Q: The target is a PPOX class F420-dependent oxidoreductase from Acidimicrobiales, with this sequence: MATIPSPAQTLLGSDAVAHVWTTNPDGSPQVSVVWVIAQEDEIVFGCDGDSVKARNLATDPSILLSIEDTERNERGFQRHLVIRGKARIEPGPDPELMDKLAVKYTGLKRHPLAMRDSPSALIVRVTIDRISGVGPWIDESD

The starting design is a minibinder of 64 residues: MTYRERVELIKEIIIEAGELVEERNPDEEYISREELKEAIRELGYDSLGFKIDPGGFEILEDRQ

Predicted complex (target, then binder):
Amino acid sequence: MATIPSPAQTLLGSDAVAHVWTTNPDGSPQVSVVWVIAQEDEIVFGCDGDSVKARNLATDPSILLSIEDTERNERGFQRHLVIRGKARIEPGPDPELMDKLAVKYTGLKRHPLAMRDSPSALIVRVTIDRISGVGPWIDESD
Amino acid sequence: MTYRERVELIKEIIIEAGELVEERNPDEEYISREELKEAIRELGYDSLGFKIDPGGFEILEDRQ
Repeated sequence: MATIPSPAQTLLGSDAVAHVWTTNPDGSPQVSVVWVIAQEDEIVFGCDGDSVKARNLATDPSILLSIEDTERNERGFQRHLVIRGKARIEPGPDPELMDKLAVKYTGLKRHPLAMRDSPSALIVRVTIDRISGVGPWIDESD
Repeated sequence: MTYRERVELIKEIIIEAGELVEERNPDEEYISREELKEAIRELGYDSLGFKIDPGGFEILEDRQ
């Protein structure tokens, strides 16, 4: 279980979106885009219980998140944060979490993709196994 | 258009649609998914090959 280094906290606190990757029953990857927040060294996002990613995570909790930064490193490579971990699914909605996401991504009082009116809303919490990518969140000497 | 540019455009569309719904329904506690879908359609973005999902979106035209 890994903690989130300060530079990664900064990126996760920005309006950068996360590409979330889950494993389909046949072993192939499934990707979608989520709005995320970091809480207590976990990555948190919402989803619909009827979504492909929710069904995949119920069977195989392995998850990968990729977040692009806007900057390049000294060698010209695009900075990006890669998080590999395990998902834990919790019932939603969570109004406090939704308000934090709304302010973060849109500036609106209400999250436009919030699941407050969806009875199938779920909250996904990601425990981090490994952080990689290109940027100050890793040791770039390797 | 690059994939990254598409992601940013879709994010902007969702924000624009949310502002429209909020303007129409200022007393509502939250933006419903059905109201958001309707706003996206009214703004003419429903043909751009994405589907909204709570907390995110999927891009539908992923051709090999």

What does the site look like?

A: The target offers nonpolar side chains such as Val33, Trp35 and Met98, charged ones such as Asp48 and Lys53, and a long loop from Leu108 to Ser118. All structures and binding outcomes here are computed predictions, not observations.

Q: The first round makes Arg4Ala in the binder's first helix, Tyr30Phe and Ser32Asn in a loop, and Phe57Met in its second strand. What happens?

A: The starting design has no reliable placement on the target, so the old contacts are unknown. By the model, the variant is less likely to bind. It cannot be placed either, leaving the cause open.

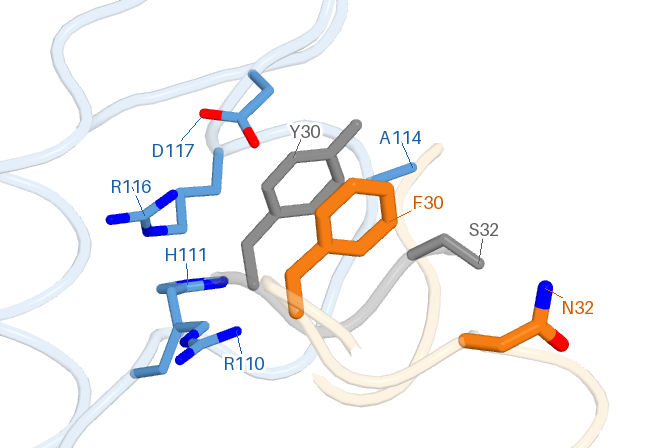
Tyr30Phe and Ser32Asn near target Arg110 and Arg116, with old side chains gray, new ones orange and target residues blue. These views use one predicted model apiece and draw its polar contacts as dashes; the text goes by what most predictions agree on, which may be fewer bonds.

Q: What about Glu29Arg in that loop, Arg33Tyr in the second helix, and Phe57Glu and Glu58Ile in the second strand?

A: Again the old contacts are unknown. Predicted binding is less likely than for the start, with no dependable pose to explain why.

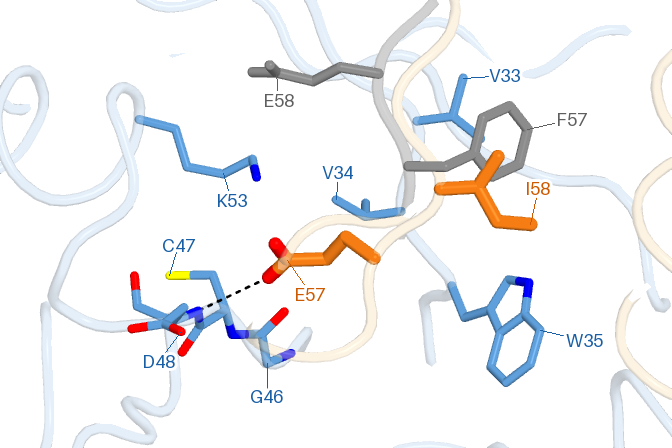
Phe57Glu and Glu58Ile with target Val33, Trp35 and Lys53.

Q: And Glu22Asp in the first helix, with Gly55Val in the loop between the strands?

A: Neither original residue has known partners. The model finds this variant less likely to bind. Valine may restrict a turn that needs glycine's flexibility, but no contacts confirm that.

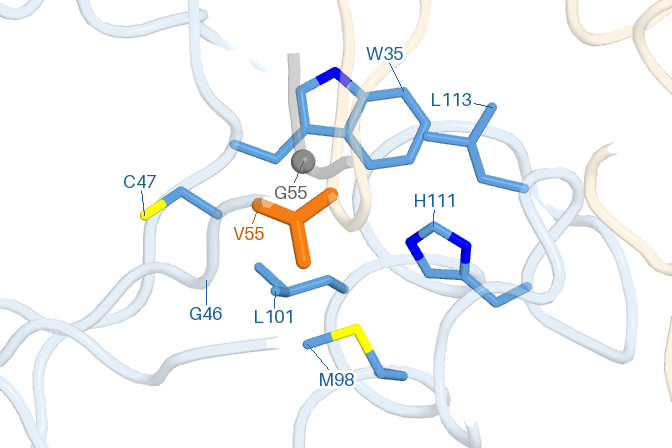
Gly55Val with target Trp35, Met98 and Leu113.

Q: How do Ile14Ser in the first helix and Glu28Asp in the following loop fare?

A: These positions also lack known contacts. Binding comes out less likely in the model, for no visible reason. The start remains the parent sequence, on which the next substitutions are made.

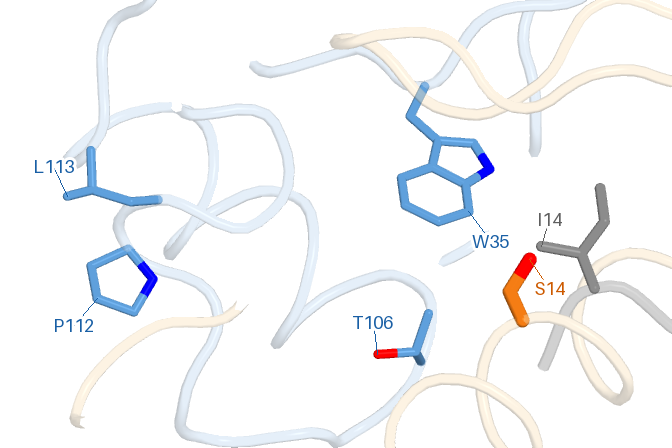
Ile14Ser with target Trp35, Pro112 and Leu113.

Q: What comes of two loop substitutions, Ile31Pro and Pro54Phe?

A: Neither old residue can be placed. The variant is more likely to bind, by the model, and becomes the parent sequence, now with a credible pose. Binder Pro31 rests on target Pro112 and shares a backbone hydrogen bond with Arg116. Binder Phe54 fills a pocket lined by target residues including Gly46, Pro93, Met98, Ala114 and Ala121, while its backbone bonds to Cys47 and Asp48. The ring probably supplies a hydrophobic anchor and the proline may stiffen its loop, but their effects cannot be separated.

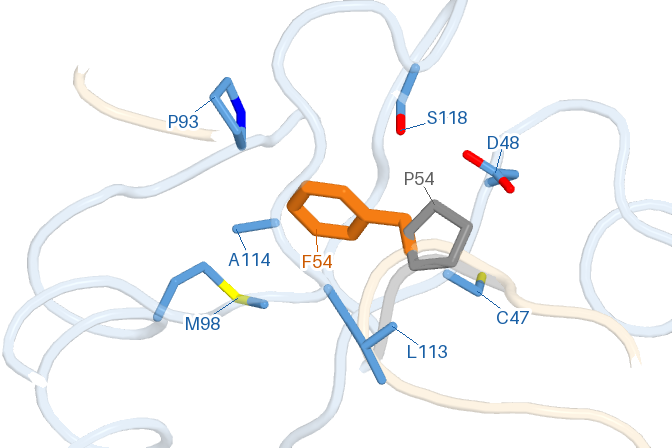
Pro54Phe with target Cys47, Pro93, Met98 and Ala114.

Q: What about Ile14Glu, with Pro26Phe in the loop after the first helix?

A: Binder Ile14 lies against target Pro112 and Leu113, and Pro26 grazes target Arg110. The model makes binding far less likely, and the pose becomes uncertain. A charge on that nonpolar patch is a plausible cause, though losing the proline could also matter.

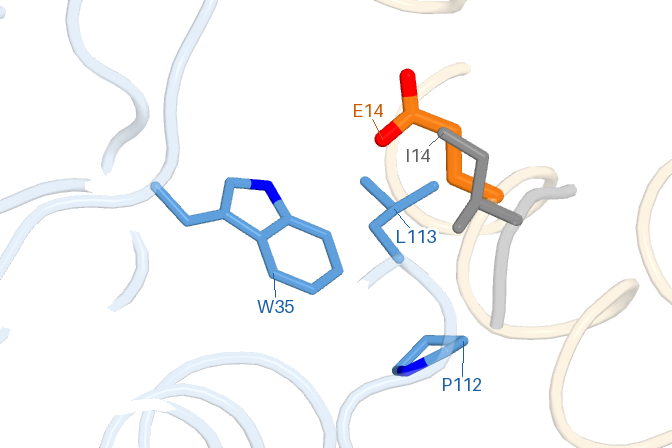
Ile14Glu, laid onto the parent's pose, with target Trp35, Pro112 and Leu113.

Q: And Arg4His with Phe57Trp?

A: Binder Arg4 only brushes target Glu68 and Thr70, while Phe57 touches target Val33 and pairs with its backbone. This variant is predicted to be more likely to bind, and both substitutions are kept. His4 hydrogen-bonds to target Glu68. Trp57 retains the old contacts and also reaches target Val17, Trp35 and Leu113, so its larger ring may cover this nonpolar surface better.

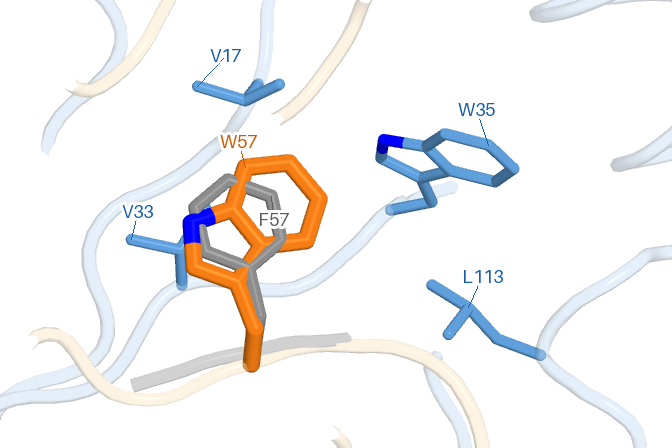
Phe57Trp with target Val17, Val33, Trp35 and Leu113.

Q: What do Tyr3Leu in the first helix and Asp53Tyr in the first strand do?

A: Binder Tyr3 touches and hydrogen-bonds to target His19. Asp53 forms a salt bridge with target Lys53 and bonds to the backbone of target Asp48, despite their like charges. Binding becomes far less likely in the model, with no trustworthy pose. Neither replacement can reproduce the old polar interactions in full, which may explain it.

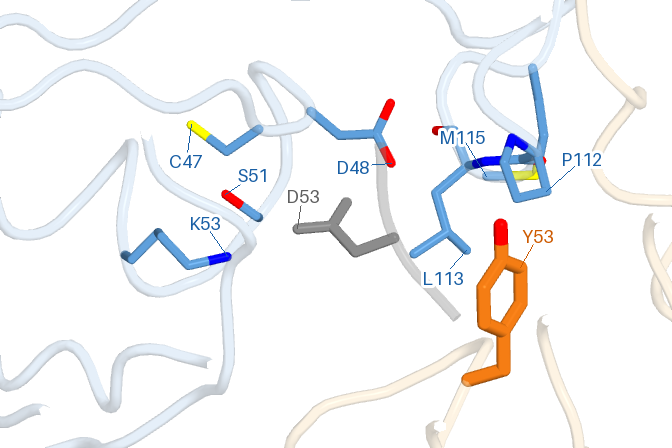
Asp53Tyr, laid onto the parent's pose, with target Asp48 and Lys53.

Q: How about Glu28Gly with Phe54Trp?

A: Binder Glu28 makes a salt bridge with target Lys109 and a backbone hydrogen bond to Arg110, while Phe54 occupies the pocket. By the model, this pair is far less likely to bind, and no clear placement survives. Tryptophan may be too bulky for the pocket, and glycine may loosen its loop.

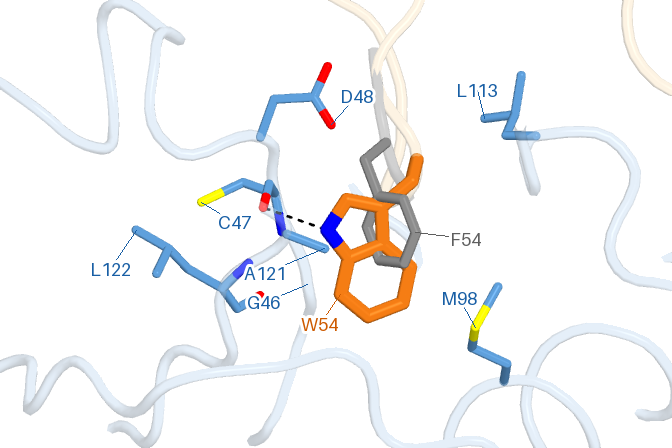
Phe54Trp with target Gly46, Met98 and Ala121.

Q: The next round combines Glu28Ser, Leu36Val and Lys37Tyr in the second helix, and Ile52Leu in the first strand. What follows?

A: Binder Glu28, in its loop, pairs with target Lys109. Leu36 touches target Pro112, Lys37 has no steady partner, and Ile52 meets target Leu113 and Met115. The model rates the variant more likely to bind, making it the parent sequence. Ser28 loses the salt bridge but keeps the backbone bond, suggesting that the charge is dispensable. Val36 shifts onto target Met115, Leu52 keeps the same partners, and Tyr37 makes no lasting contact. Nonpolar packing may improve, but no single cause stands out.

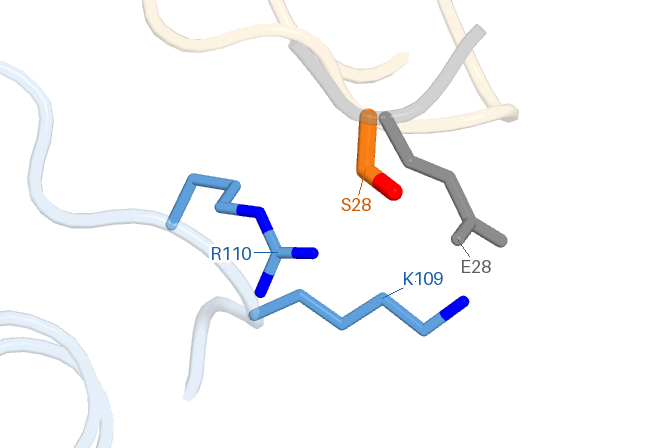
Glu28Ser with target Lys109 and Arg110.

Q: What about Ser32Gly with Phe54Tyr?

A: Binder Ser32 skims target Met115, Arg116 and Asp117, and Phe54 sits in its pocket. Predicted binding is far less likely. Tyr54 keeps the same neighbours and bonds to the backbone of target Asp94, but loses the bond to target Asp48. Gly32 skims the same surface as before. Burying a hydroxyl may cost more than its bond repays, or glycine may make the loop too mobile.

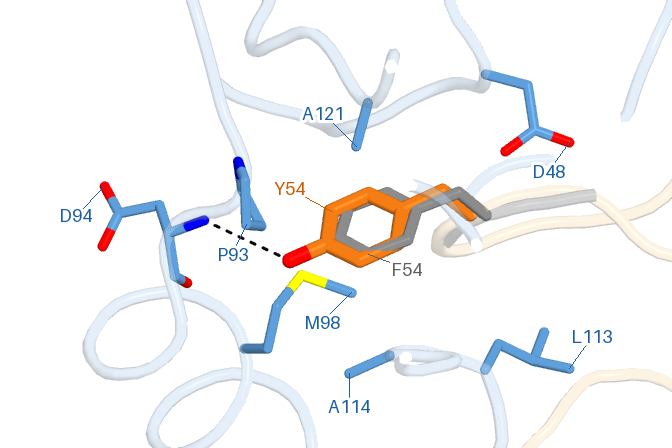
Phe54Tyr with target Pro93, Asp94 and Met98.

Q: And Ser28Pro with Asp53Pro?

A: Binder Ser28 bonds through its backbone to target Arg110, and Asp53 pairs with target Lys53. The variant is far less likely to bind, according to the model, and cannot be placed reliably. Proline removes the charge at 53 and constrains the backbone at both positions, and either could be responsible.

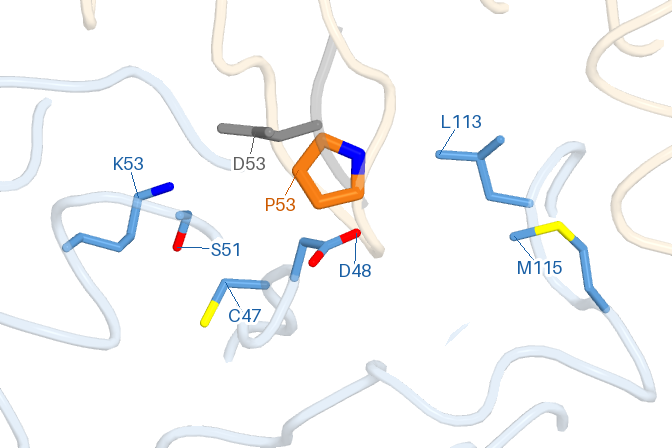
Asp53Pro with target Cys47, Asp48 and Lys53.

Q: What happens with Ile13Ala and Glu19Lys in the first helix, plus Glu29Pro and Ser32Arg in the loop?

A: Binder Ile13 has no stable target contact and Glu19 leans on target Leu108. Glu29 and Ser32 lightly touch the surface around target Arg116. Binding is more likely, by the model, and all four carry forward. Arg32 now lies against target Arg116 and Asp117, despite the neighbouring positive charge. Ala13 still lacks a partner, Lys19 keeps its own, and Pro29 makes only glancing contact. Added packing and a stiffer loop are possible explanations.

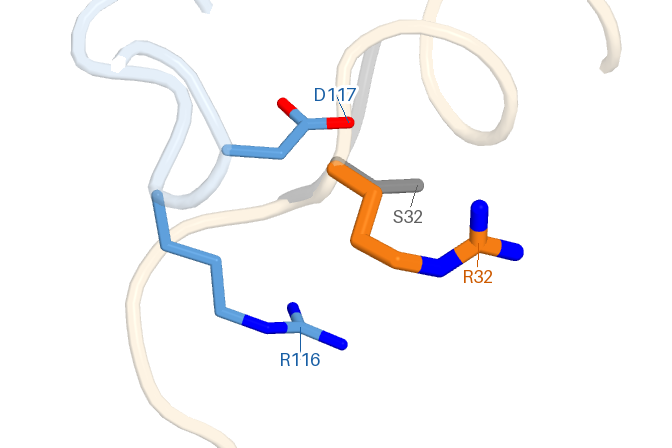
Ser32Arg with target Arg116 and Asp117.

Q: How do Leu52Pro and Gly56Phe, one in each strand, fare?

A: Binder Leu52 rests on target Leu113 and Met115, while Gly56 just reaches target Val33, Val34 and Leu113. The model judges binding far less likely and gives no firm pose. Proline could disrupt the first strand, and there may be no room for a ring at 56.

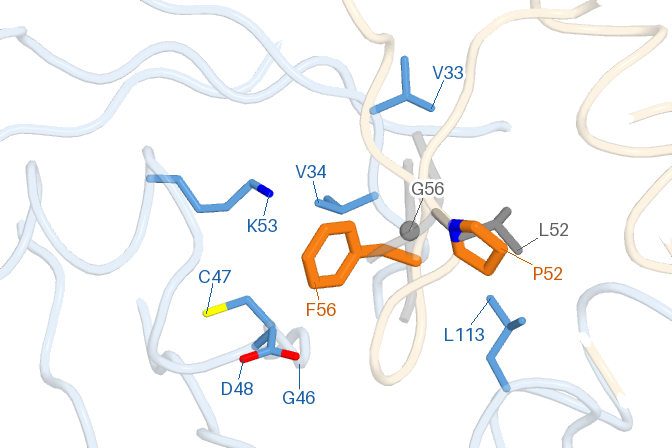
Gly56Phe and Leu52Pro with target Val33, Val34 and Leu113.

Q: What about Lys11His in the first helix, with Ser28Asp, Tyr30Leu and Phe54Ala?

A: Binder Lys11 forms a salt bridge with target Asp15, and Ser28 grazes target Arg110. Tyr30 contacts target Pro95, Arg110 and Ala114 and hydrogen-bonds to Asp99, while Phe54 fills the pocket. This combination is far less likely to bind in the model. Asp28 gains a salt bridge with target Arg116, but His11 loses target Asp15, Leu30 loses target Asp99, and Ala54 touches only target Cys47 and Asp48. The emptied pocket probably adds to those polar losses.

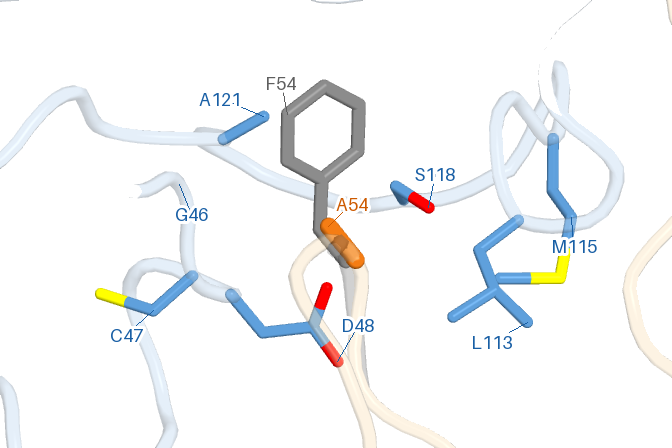
Phe54Ala with target Gly46, Cys47, Asp48 and Ala121.

Q: And Gly18Leu in the first helix with Arg33Ile in the second?

A: Binder Gly18 brushes target Leu108 and Pro112. Arg33 makes a salt bridge with target Asp48, lies on Met115 and hydrogen-bonds to Asp117 and Ser118. Modelled binding becomes far less likely, and the placement is uncertain. Isoleucine cannot replace arginine's polar network, and leucine may crowd the target's loop.

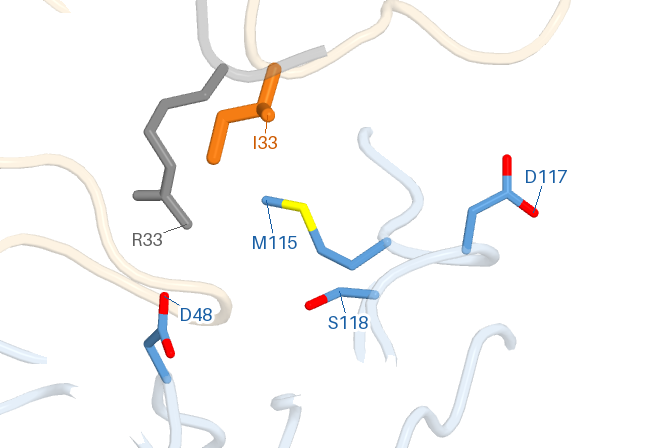
Arg33Ile with target Asp48, Met115, Asp117 and Ser118.

Q: What do the loop substitutions Pro29Lys, Pro31Ile, Asp46Glu and Phe54Pro give?

A: Binder Pro29 skims target Arg110 and Arg116, and Pro31 meets target Pro112 and the backbone of Arg116. Binder Asp46 has no steady partner, and Phe54 holds the pocket. The result is far less likely to bind, by the model. Lys29 gains a backbone bond to target Arg116 as Ile31 loses one, and Glu46 stays unengaged. Pro54 reaches only target Cys47, Asp48 and Met115, which again points to the vacated pocket without isolating it.

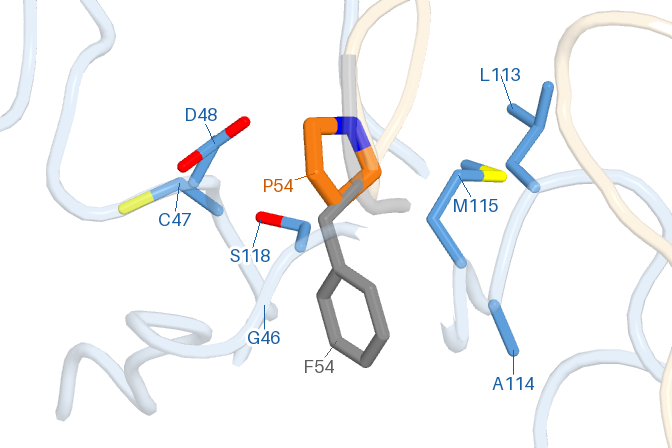
Phe54Pro with target Cys47, Asp48 and Met115.

Q: How about His4Arg, with Asp62Pro near the binder's C-terminus?

A: In this parent sequence, His4 only grazes target Glu68, and Asp62 has no lasting contact. The model finds the variant about as likely to bind, so the parent stays. Arg4 forms a salt bridge with target Glu68, apparently to little effect. This hints that Trp57 mattered more than His4 when they arrived together.

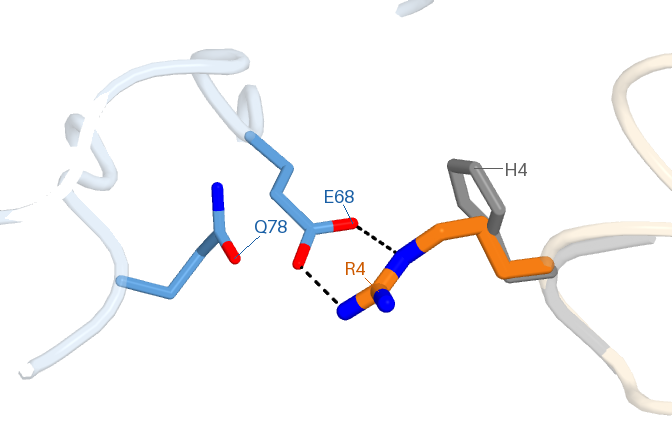
His4Arg with target Glu68 and Gln78.

Q: Which design is best overall?

A: It is the parent sequence established by Ile13Ala, Glu19Lys, Glu29Pro and Ser32Arg. It has a confidently predicted interface and is far more likely to bind than the start, by the model: MTYHERVELIKEAIIEAGKLVEERNPDSPYPRREEVYEAIRELGYDSLGFKLDFGGWEILEDRQ

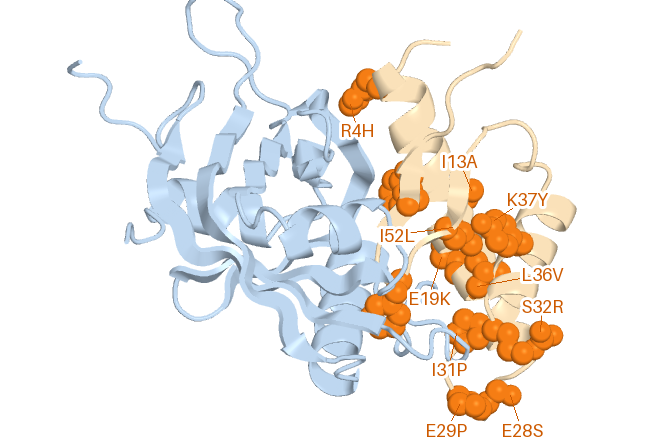
The whole final complex, with the target pale blue, the binder pale orange and side chains that differ from the start as orange spheres.

Q: What does this target want from a binder?

A: Every round changes several residues, so individual roles are inferences. The predictions most consistently favor phenylalanine at binder position 54, in the pocket by target Met98. Around it they favor nonpolar cover: Trp57 on target Val17, Val33 and Trp35, Ile14 and Ile15 on target Trp35, and Val36 and Leu52 on target Met115. Backbone hydrogen bonds from binder Pro31, Phe54, Gly55 and Trp57 appear to align these surfaces.

The favored polar partners are Arg33 for target Asp48, Asp53 for target Lys53, Lys11 for target Asp15, and Tyr3 and Tyr30 for target His19 and Asp99, respectively. Binder positions 4 and 28 seem not to need a salt bridge.

The predictions argue against shrinking, enlarging or adding a hydroxyl to the side chain at 54, putting a polar residue at 14, or removing the charges at 33 and 53. They also disfavor proline in the first strand and bulky replacements for the glycines at 18, 55 and 56.